The target is a DUF2605 domain-containing protein from Cyanophyceae.

Target sequence: MNNSAFPDAEVLKNIFEPLLEDFEYWFGRSLVLLEEEELDFMTDIQKHDLITRVKDTLQAVQTVKMMYKLSGEQVGIEVQALMPWHNLMMECQSVGMRFRQSQAS

Starting minibinder: EEEEEEEEEEEEEEREAAALFKYEVRLFLILLLLAIEGDSGVAVIYHDGAIFFRSVKGIFEDREEESDDPELKRLVRLFEFLLEELRRRQ

In silico complex, binder last:
């Protein structure tokens, strides 16, 4: 085996596609929570701002997923796009945790 | 019956935590691959990635010892390989 055993395109596909599906799944779950539940620890302004940002980001994720599939799995994405998606995901997970804690009592 | 409900909730929480952890591993693997292939700034990804990798590596080692998950073991090995490759490309 040569010293350049760098992961090929098939390895990238087996990681990138599940990652995009993870974003879709978790953002989708976050929207259900934000739109369907009472969140007494958030103001109406905070709640609607988060909903808007999640909807916009979910559309961006779905667009990237579509372009990736249409281009023969060769659509490039920049790090600058992935980190904001991740940061928003962590914000949503924090809201979910606070909601579950509010229901435990 | 309450014991069954409590056990079911614990199992769901463990599944969600494991799923979220695998998501994080996949995210940072993709960031590493993008940096190595030269699709974006290598120095920026290495700096931000190195901070996260220290945290993720600790989590990998703890989870790997508690779990016999072959996929997780492969991801950890790939993670270490790519981190060393990125370091060499500086």

Every structure and binding outcome here is a computed prediction, not a measurement.

## Mutant 1: L33V, I36V, E37S

Predicted affinity after L33V, I36V and E37S is about the same, so the starting design remains the incumbent. All three sit on binder helix 1, against the target's F6. V33 keeps the target's L12 but loses F6 and P7, V36 still meets F6, and S37 only grazes it. This edge of the interface appears to tolerate some trimming.

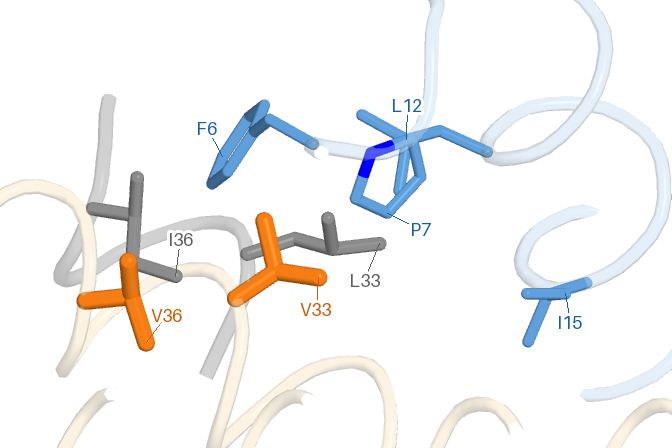
L33V and I36V beside target F6, P7, L12 and I15, with old side chains gray, new ones orange and target residues blue. Throughout, dashed lines are the polar contacts of just the one model drawn; only those that persist from model to model count as bonds in the text.

## Mutant 2: L31Q, K73R

L31Q with K73R makes predicted binding weaker, and both are dropped. The mutant cannot be placed reliably on the target. In the incumbent, L31 on helix 1 rests against target V79 and L82, while K73 on helix 4 has no lasting contact. A polar amide on that hydrophobic patch is the likelier cause, though the pair does not isolate it.

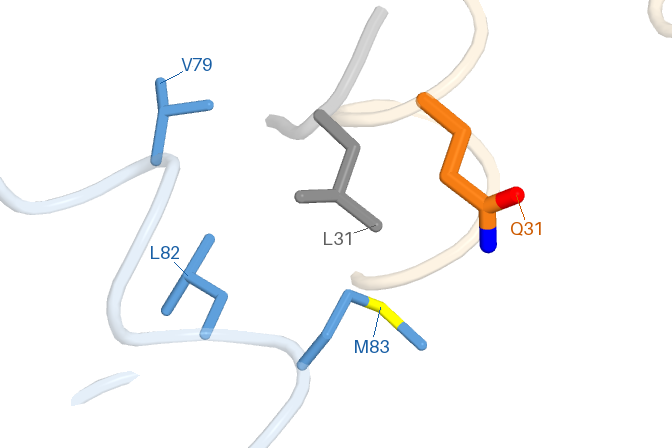
L31Q with target V79, L82 and M83.

## Mutant 3: E24K, I30N, I45N

E24K, I30N and I45N together are predicted to leave binding essentially unchanged, and are not kept. K24 settles against target M90. N30 retains the isoleucine's contacts with target I15, F16 and L19 and adds a hydrogen bond to the I15 backbone, which may offset the cost of burying a polar group. On helix 2, N45 gives up a faint touch on target V79, which binder V42 now reaches. Elsewhere, binder R26, L31 and L82 lose some packing.

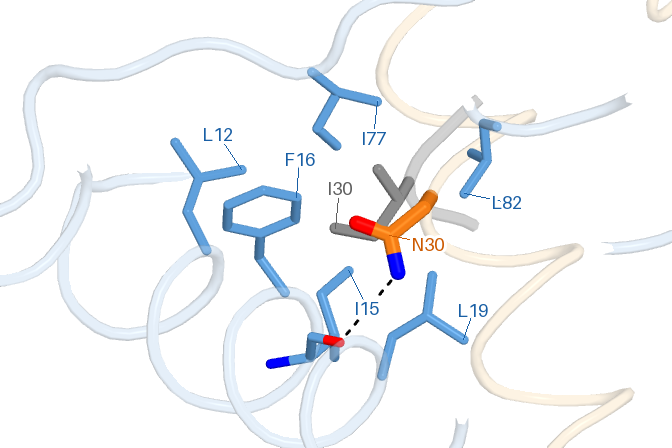
I30N among target L12, I15, F16, L19, I77 and L82.

## Mutant 4: L31K

Modelled affinity falls after L31K alone, so the leucine stays. The lysine leaves target V79 and L82 for M83, and binder I30 shifts from target L19 to L82. As with glutamine, the inference is that a polar tip is a poor substitute for leucine on this nonpolar surface.

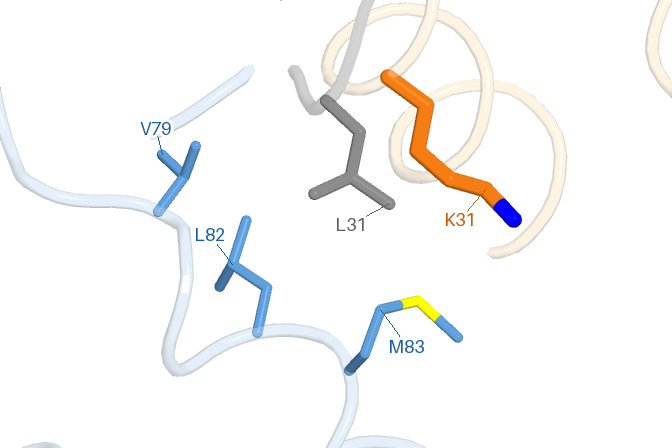
L31K with target V79, L82 and M83.

## Mutant 5: L20F

L20F makes predicted binding stronger, and this mutant becomes the incumbent. The leucine, on helix 1, reaches only target Q93. Phenylalanine keeps that contact and spreads across target W26, M89 and M90, while binder Y23 also gains W26. A broad ring seems to fill space between the tryptophan and methionines that leucine leaves open.

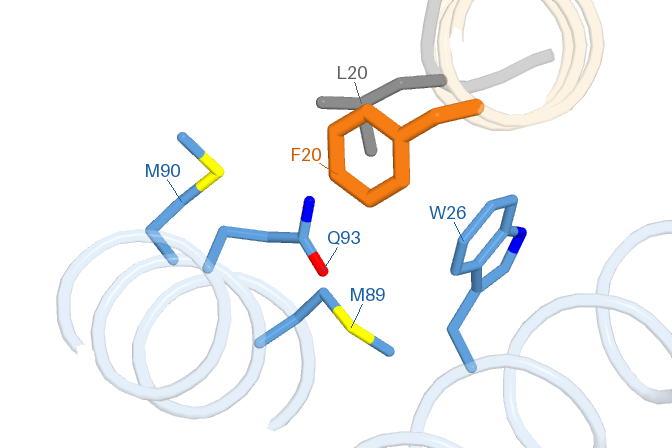
L20F with target W26, M89, M90 and Q93.

## Mutant 6: I30L, L78P, E85R

I30L, L78P and E85R are predicted to weaken binding severely, and are discarded. No dependable complex emerges. I30 normally lies against target I15, F16 and L19, whereas on helix 4, L78 only brushes I15 and E85 has no regular partner. Proline could break that helix, and leucine could fit differently at position 30, but the effects cannot be separated.

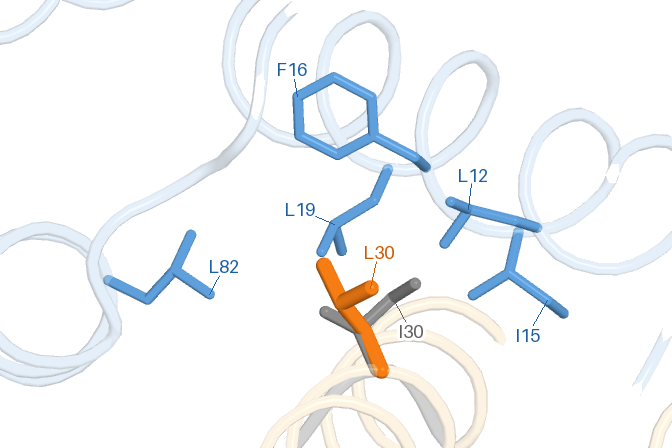
I30L among target L12, I15, F16, L19 and L82.

## Mutant 7: I36L, I59A

Computed affinity after I36L and I59A hardly moves, and the incumbent stands. L36 touches target F6, which I36 does not consistently reach in the incumbent, while binder Y23 loses target W26. Position 59 on helix 2 makes no lasting contact either way. An added contact at the F6 edge brings no net gain here.

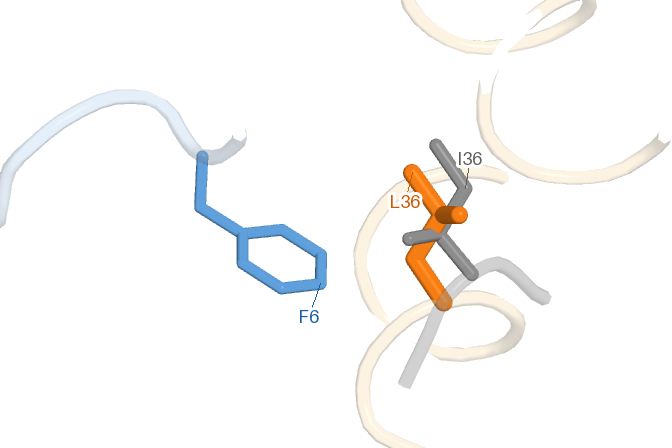
I36L beside target F6.

## Mutant 8: F20D

F20D makes predicted binding far weaker, leaving no trustworthy placement, so F20 stays. The change swaps the ring lying on target W26, M89, M90 and Q93 for a short carboxylate. Aspartate probably both uncovers this largely nonpolar patch and resists being stripped of water. Among the residues tried here so far, the predictions put phenylalanine above leucine and aspartate well below.

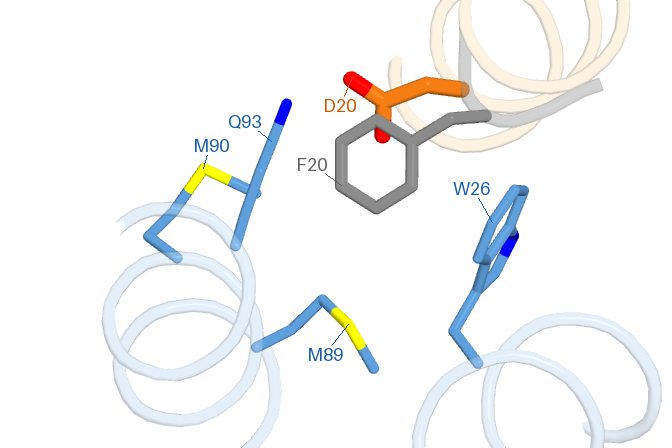
F20D with target W26, M89, M90 and Q93.

## Mutant 9: V42A, I45D, L75I

V42A, I45D and L75I are predicted to weaken binding, and none is retained. Helix 2 loses the contacts of V42 with target V79 and of I45 with target M83. On helix 4, I75 loses the leucine's light touch on target I15, although binder F81 gains target F6. Removing helix 2's hydrophobic support is a plausible explanation, shared between a smaller side chain and a charged one.

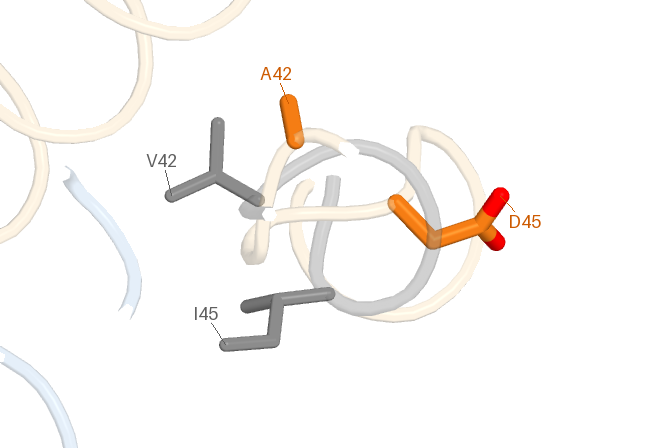
I45D and V42A, with the old binder laid onto the new pose and no target residue close enough to draw.

## Mutant 10: L29R, L82M

Expected affinity after L29R and L82M drops sharply, and both are rejected. The mutant's position on the target is uncertain. L29 on helix 1 covers target I15 in the incumbent, while the binder's L82 on helix 4 has no consistent contact. Placing a charge against I15 is the more obvious liability, but methionine's share is unknown.

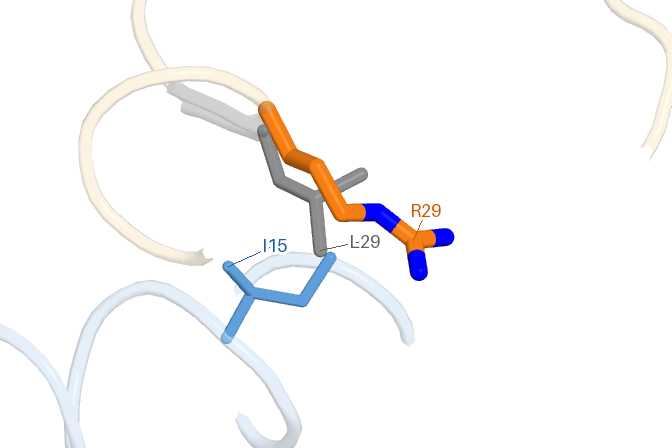
L29R beside target I15.

## Mutant 11: L78T

L78T makes no real difference to predicted binding and is not adopted. Threonine loses the leucine's glancing contact with target I15. Binder Y23 also lets go of target W26, and binder L31 of target V79, without evident cost. Position 78 appears not to need a large hydrophobic side chain.

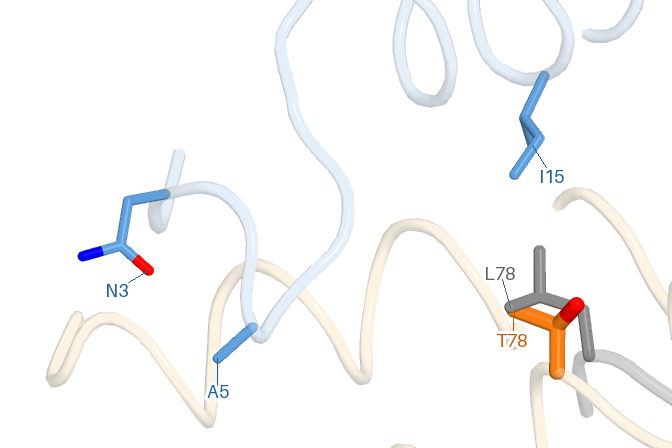
L78T with target N3, A5 and I15.

## Mutant 12: A19P, F81L, L82I

A19P, F81L and L82I are predicted to reduce binding, so the incumbent holds. Binder P19 touches target W26 just as the alanine does. On helix 4, L81 loses target A5, while I82 and L78 pick up target P7. Proline may strain helix 1, or the ring at position 81 may be missed; the contacts do not settle which.

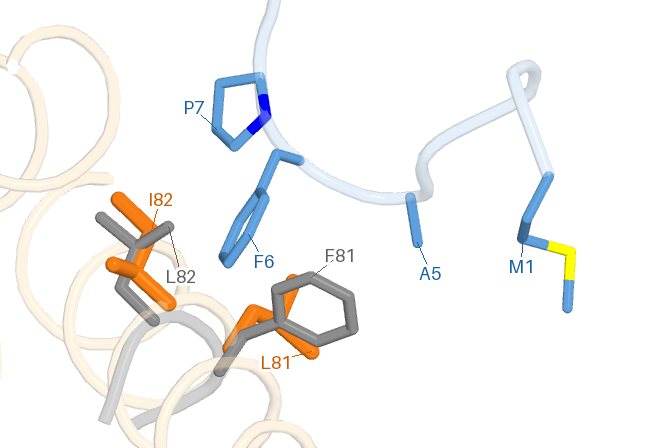
L82I and F81L with target M1, A5, F6 and P7.

## Mutant 13: E85M, R89W

Predicted affinity is lower after E85M and R89W, and neither carries forward. These helix 4 positions make no lasting target contact before or after. Binder Y23 loses target W26, but that also happens in mutants with unchanged outcomes, so the contacts leave this decline unexplained.

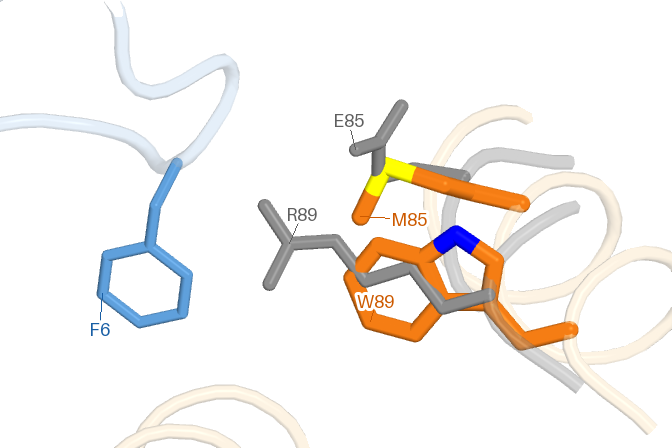
E85M and R89W near target F6.

## Mutant 14: R26M, L78F

R26M with L78F makes modelled binding much weaker, with no credible complex, and is set aside. In the incumbent, R26 on helix 1 lays its chain along target I15, P18 and L19 and forms a salt bridge with D22. Methionine can mimic the chain but not the charge. Losing that bridge is a reasonable suspect, although a bulky ring at position 78 could also crowd the region near target I15.

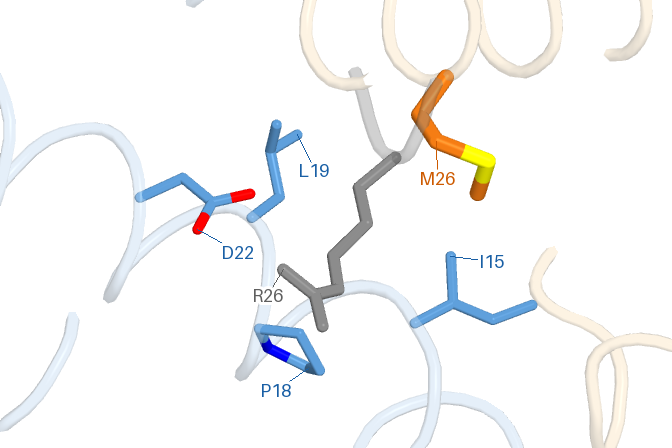
R26M with target I15, P18, L19 and D22.

## Mutant 15: F20Y, E37R, G38E

F20Y, E37R and G38E are predicted to strengthen binding, and all three pass into the new incumbent. Y20 keeps target W26, M89 and Q93 but loses M90. The incumbent's E37 and G38 had no regular partners at the end of helix 1. Now R37 hydrogen bonds to the backbone of target V75 and I77, and E38 to that of V79, while also lying against the like-charged target E78. Binder L34 gains target I77, and binder L75 gains target I15. Anchoring this target loop may explain the improvement, though no change is tested alone.

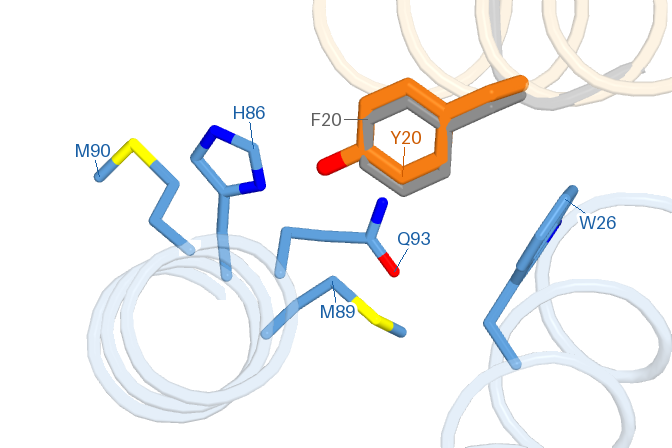
F20Y with target W26, H86, M89, M90 and Q93.

## Mutant 16: L31V, F81G

Computed affinity declines after L31V and F81G, and both are dropped. V31 keeps target M83 but no longer reaches target L82, suggesting that length matters here as well as hydrophobicity. G81 abandons target A5 and F6, and glycine may also loosen helix 4. Either change could account for the result.

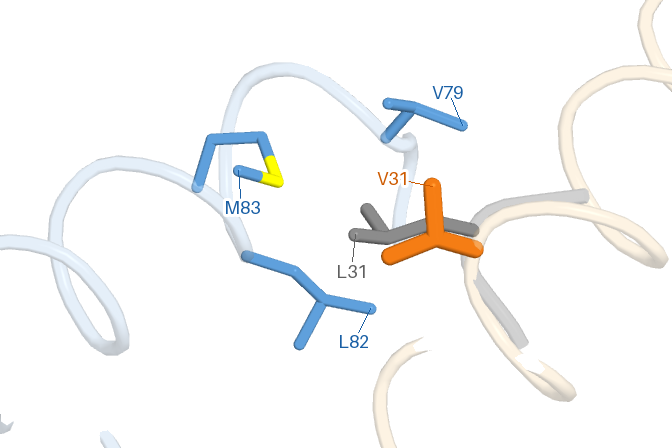
L31V with target V79, L82 and M83.

## Mutant 17: E16D, Y20F, L27Y

E16D, Y20F and L27Y leave predicted binding about level, so the incumbent is unchanged. On helix 1, D16 preserves the salt bridge to target R29 and adds W26, and F20 regains target M90. Y27 keeps target H86 while exchanging L19 for L82. Meanwhile, binder L34 loses target I77, and E38 loses its backbone hydrogen bond. Gains and losses may be cancelling.

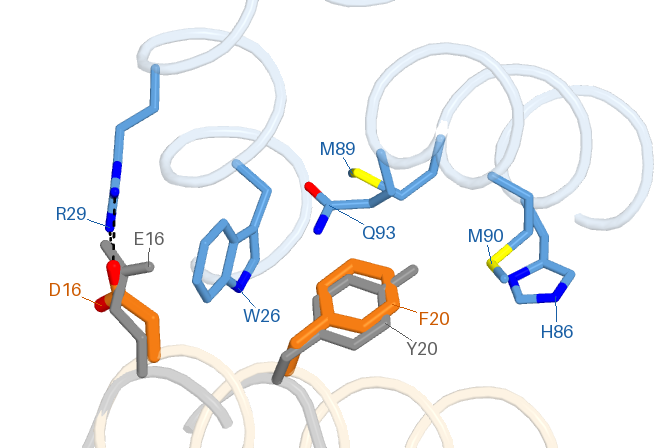
Y20F and E16D with target W26, R29, H86, M89, M90 and Q93.

## Mutant 18: L33A, I36V

L33A and I36V are predicted to weaken binding and are not kept. A33 loses target F6 and P7 and scarcely reaches L12. V36 still contacts target F6, while binder Y23 loses target W26. Mutant 1 tolerates I36V with a valine at position 33 that holds L12, so alanine is probably too small, although the two backgrounds differ.

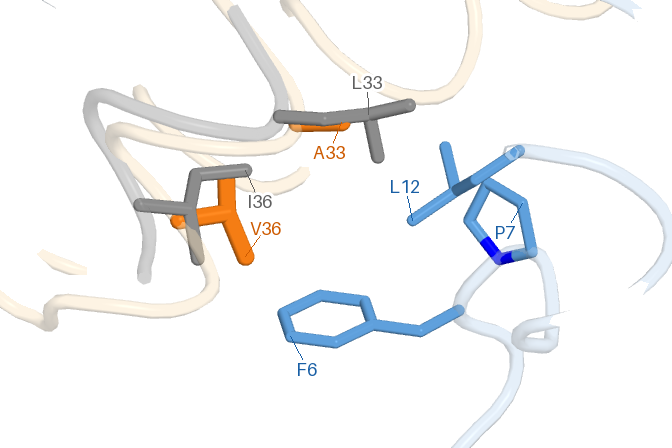
L33A and I36V with target F6, P7 and L12.

## Mutant 19: L27Y, I45V

Predicted affinity improves after L27Y and I45V, and both are kept. Y27 again trades target L19 for L82 while holding H86, and binder I30 gains target L82 as well. V45 retains only a faint version of the isoleucine's contact with target V79. Fuller coverage of target L82 may help, but L27Y also appears in the level mutant 17, so it cannot take sole credit.

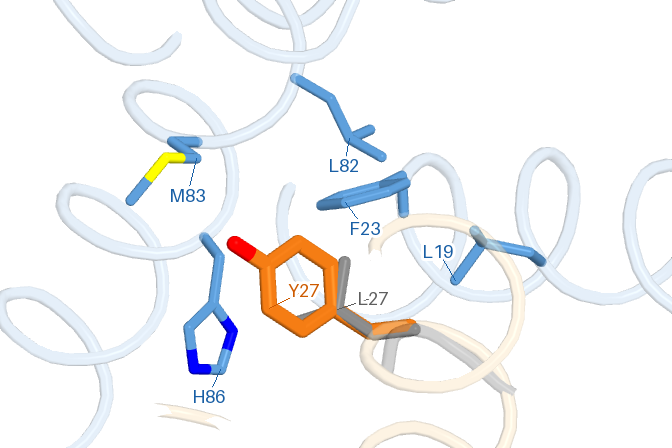
L27Y with target L19, F23, L82, M83 and H86.

## What the predictions favor

Mutant 19 is the best design overall, with a confidently modelled interface and far better predicted binding than the start. It carries L20Y, L27Y, E37R, G38E and I45V.

Final sequence: EEEEEEEEEEEEEEREAAAYFKYEVRYFLILLLLAIREDSGVAVVYHDGAIFFRSVKGIFEDREEESDDPELKRLVRLFEFLLEELRRRQ

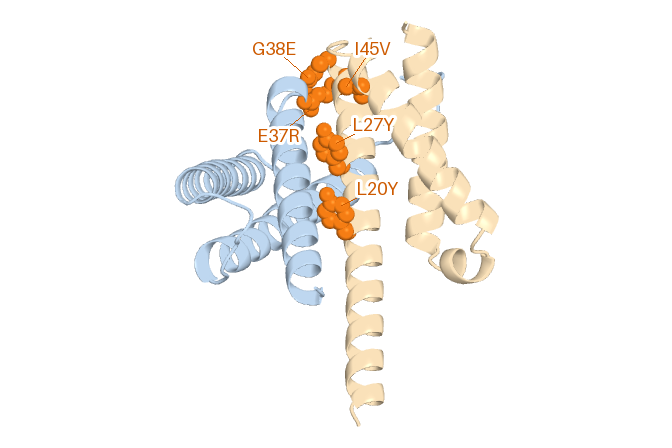
The final complex, with the target pale blue, the binder pale orange and side chains that differ from the start as orange spheres.

The predictions favor a binder whose helix 1 presents a long, mainly hydrophobic face. The clearest preference is for an aromatic ring at position 20, against target W26, M89 and Q93. Beside it, binder Y23 spans target L19, D22, F23, W26 and M89 and hydrogen bonds to H86, though it is never varied. Tyrosine fits at position 27, against target L82 and H86.

Farther along, the favored designs keep L29 and I30 over target I15, leucine at 31 near target V79 and M83, and something larger than alanine at 33 to reach target L12. Helices 2 and 4 seem to lend nonpolar support, including binder F81 on target A5. Polar contacts complete the face: an acid at 16 for target R29, arginine at 26 for target D22, and R37 on the backbone of the target's V75–I77 loop, introduced together with E38.

The firmest things to avoid are aspartate at 20 and lysine at 31, each predicted to weaken binding on its own. Combined changes also argue for caution with charges at 29 or 45, removal of R26 or F81, and proline within the helices.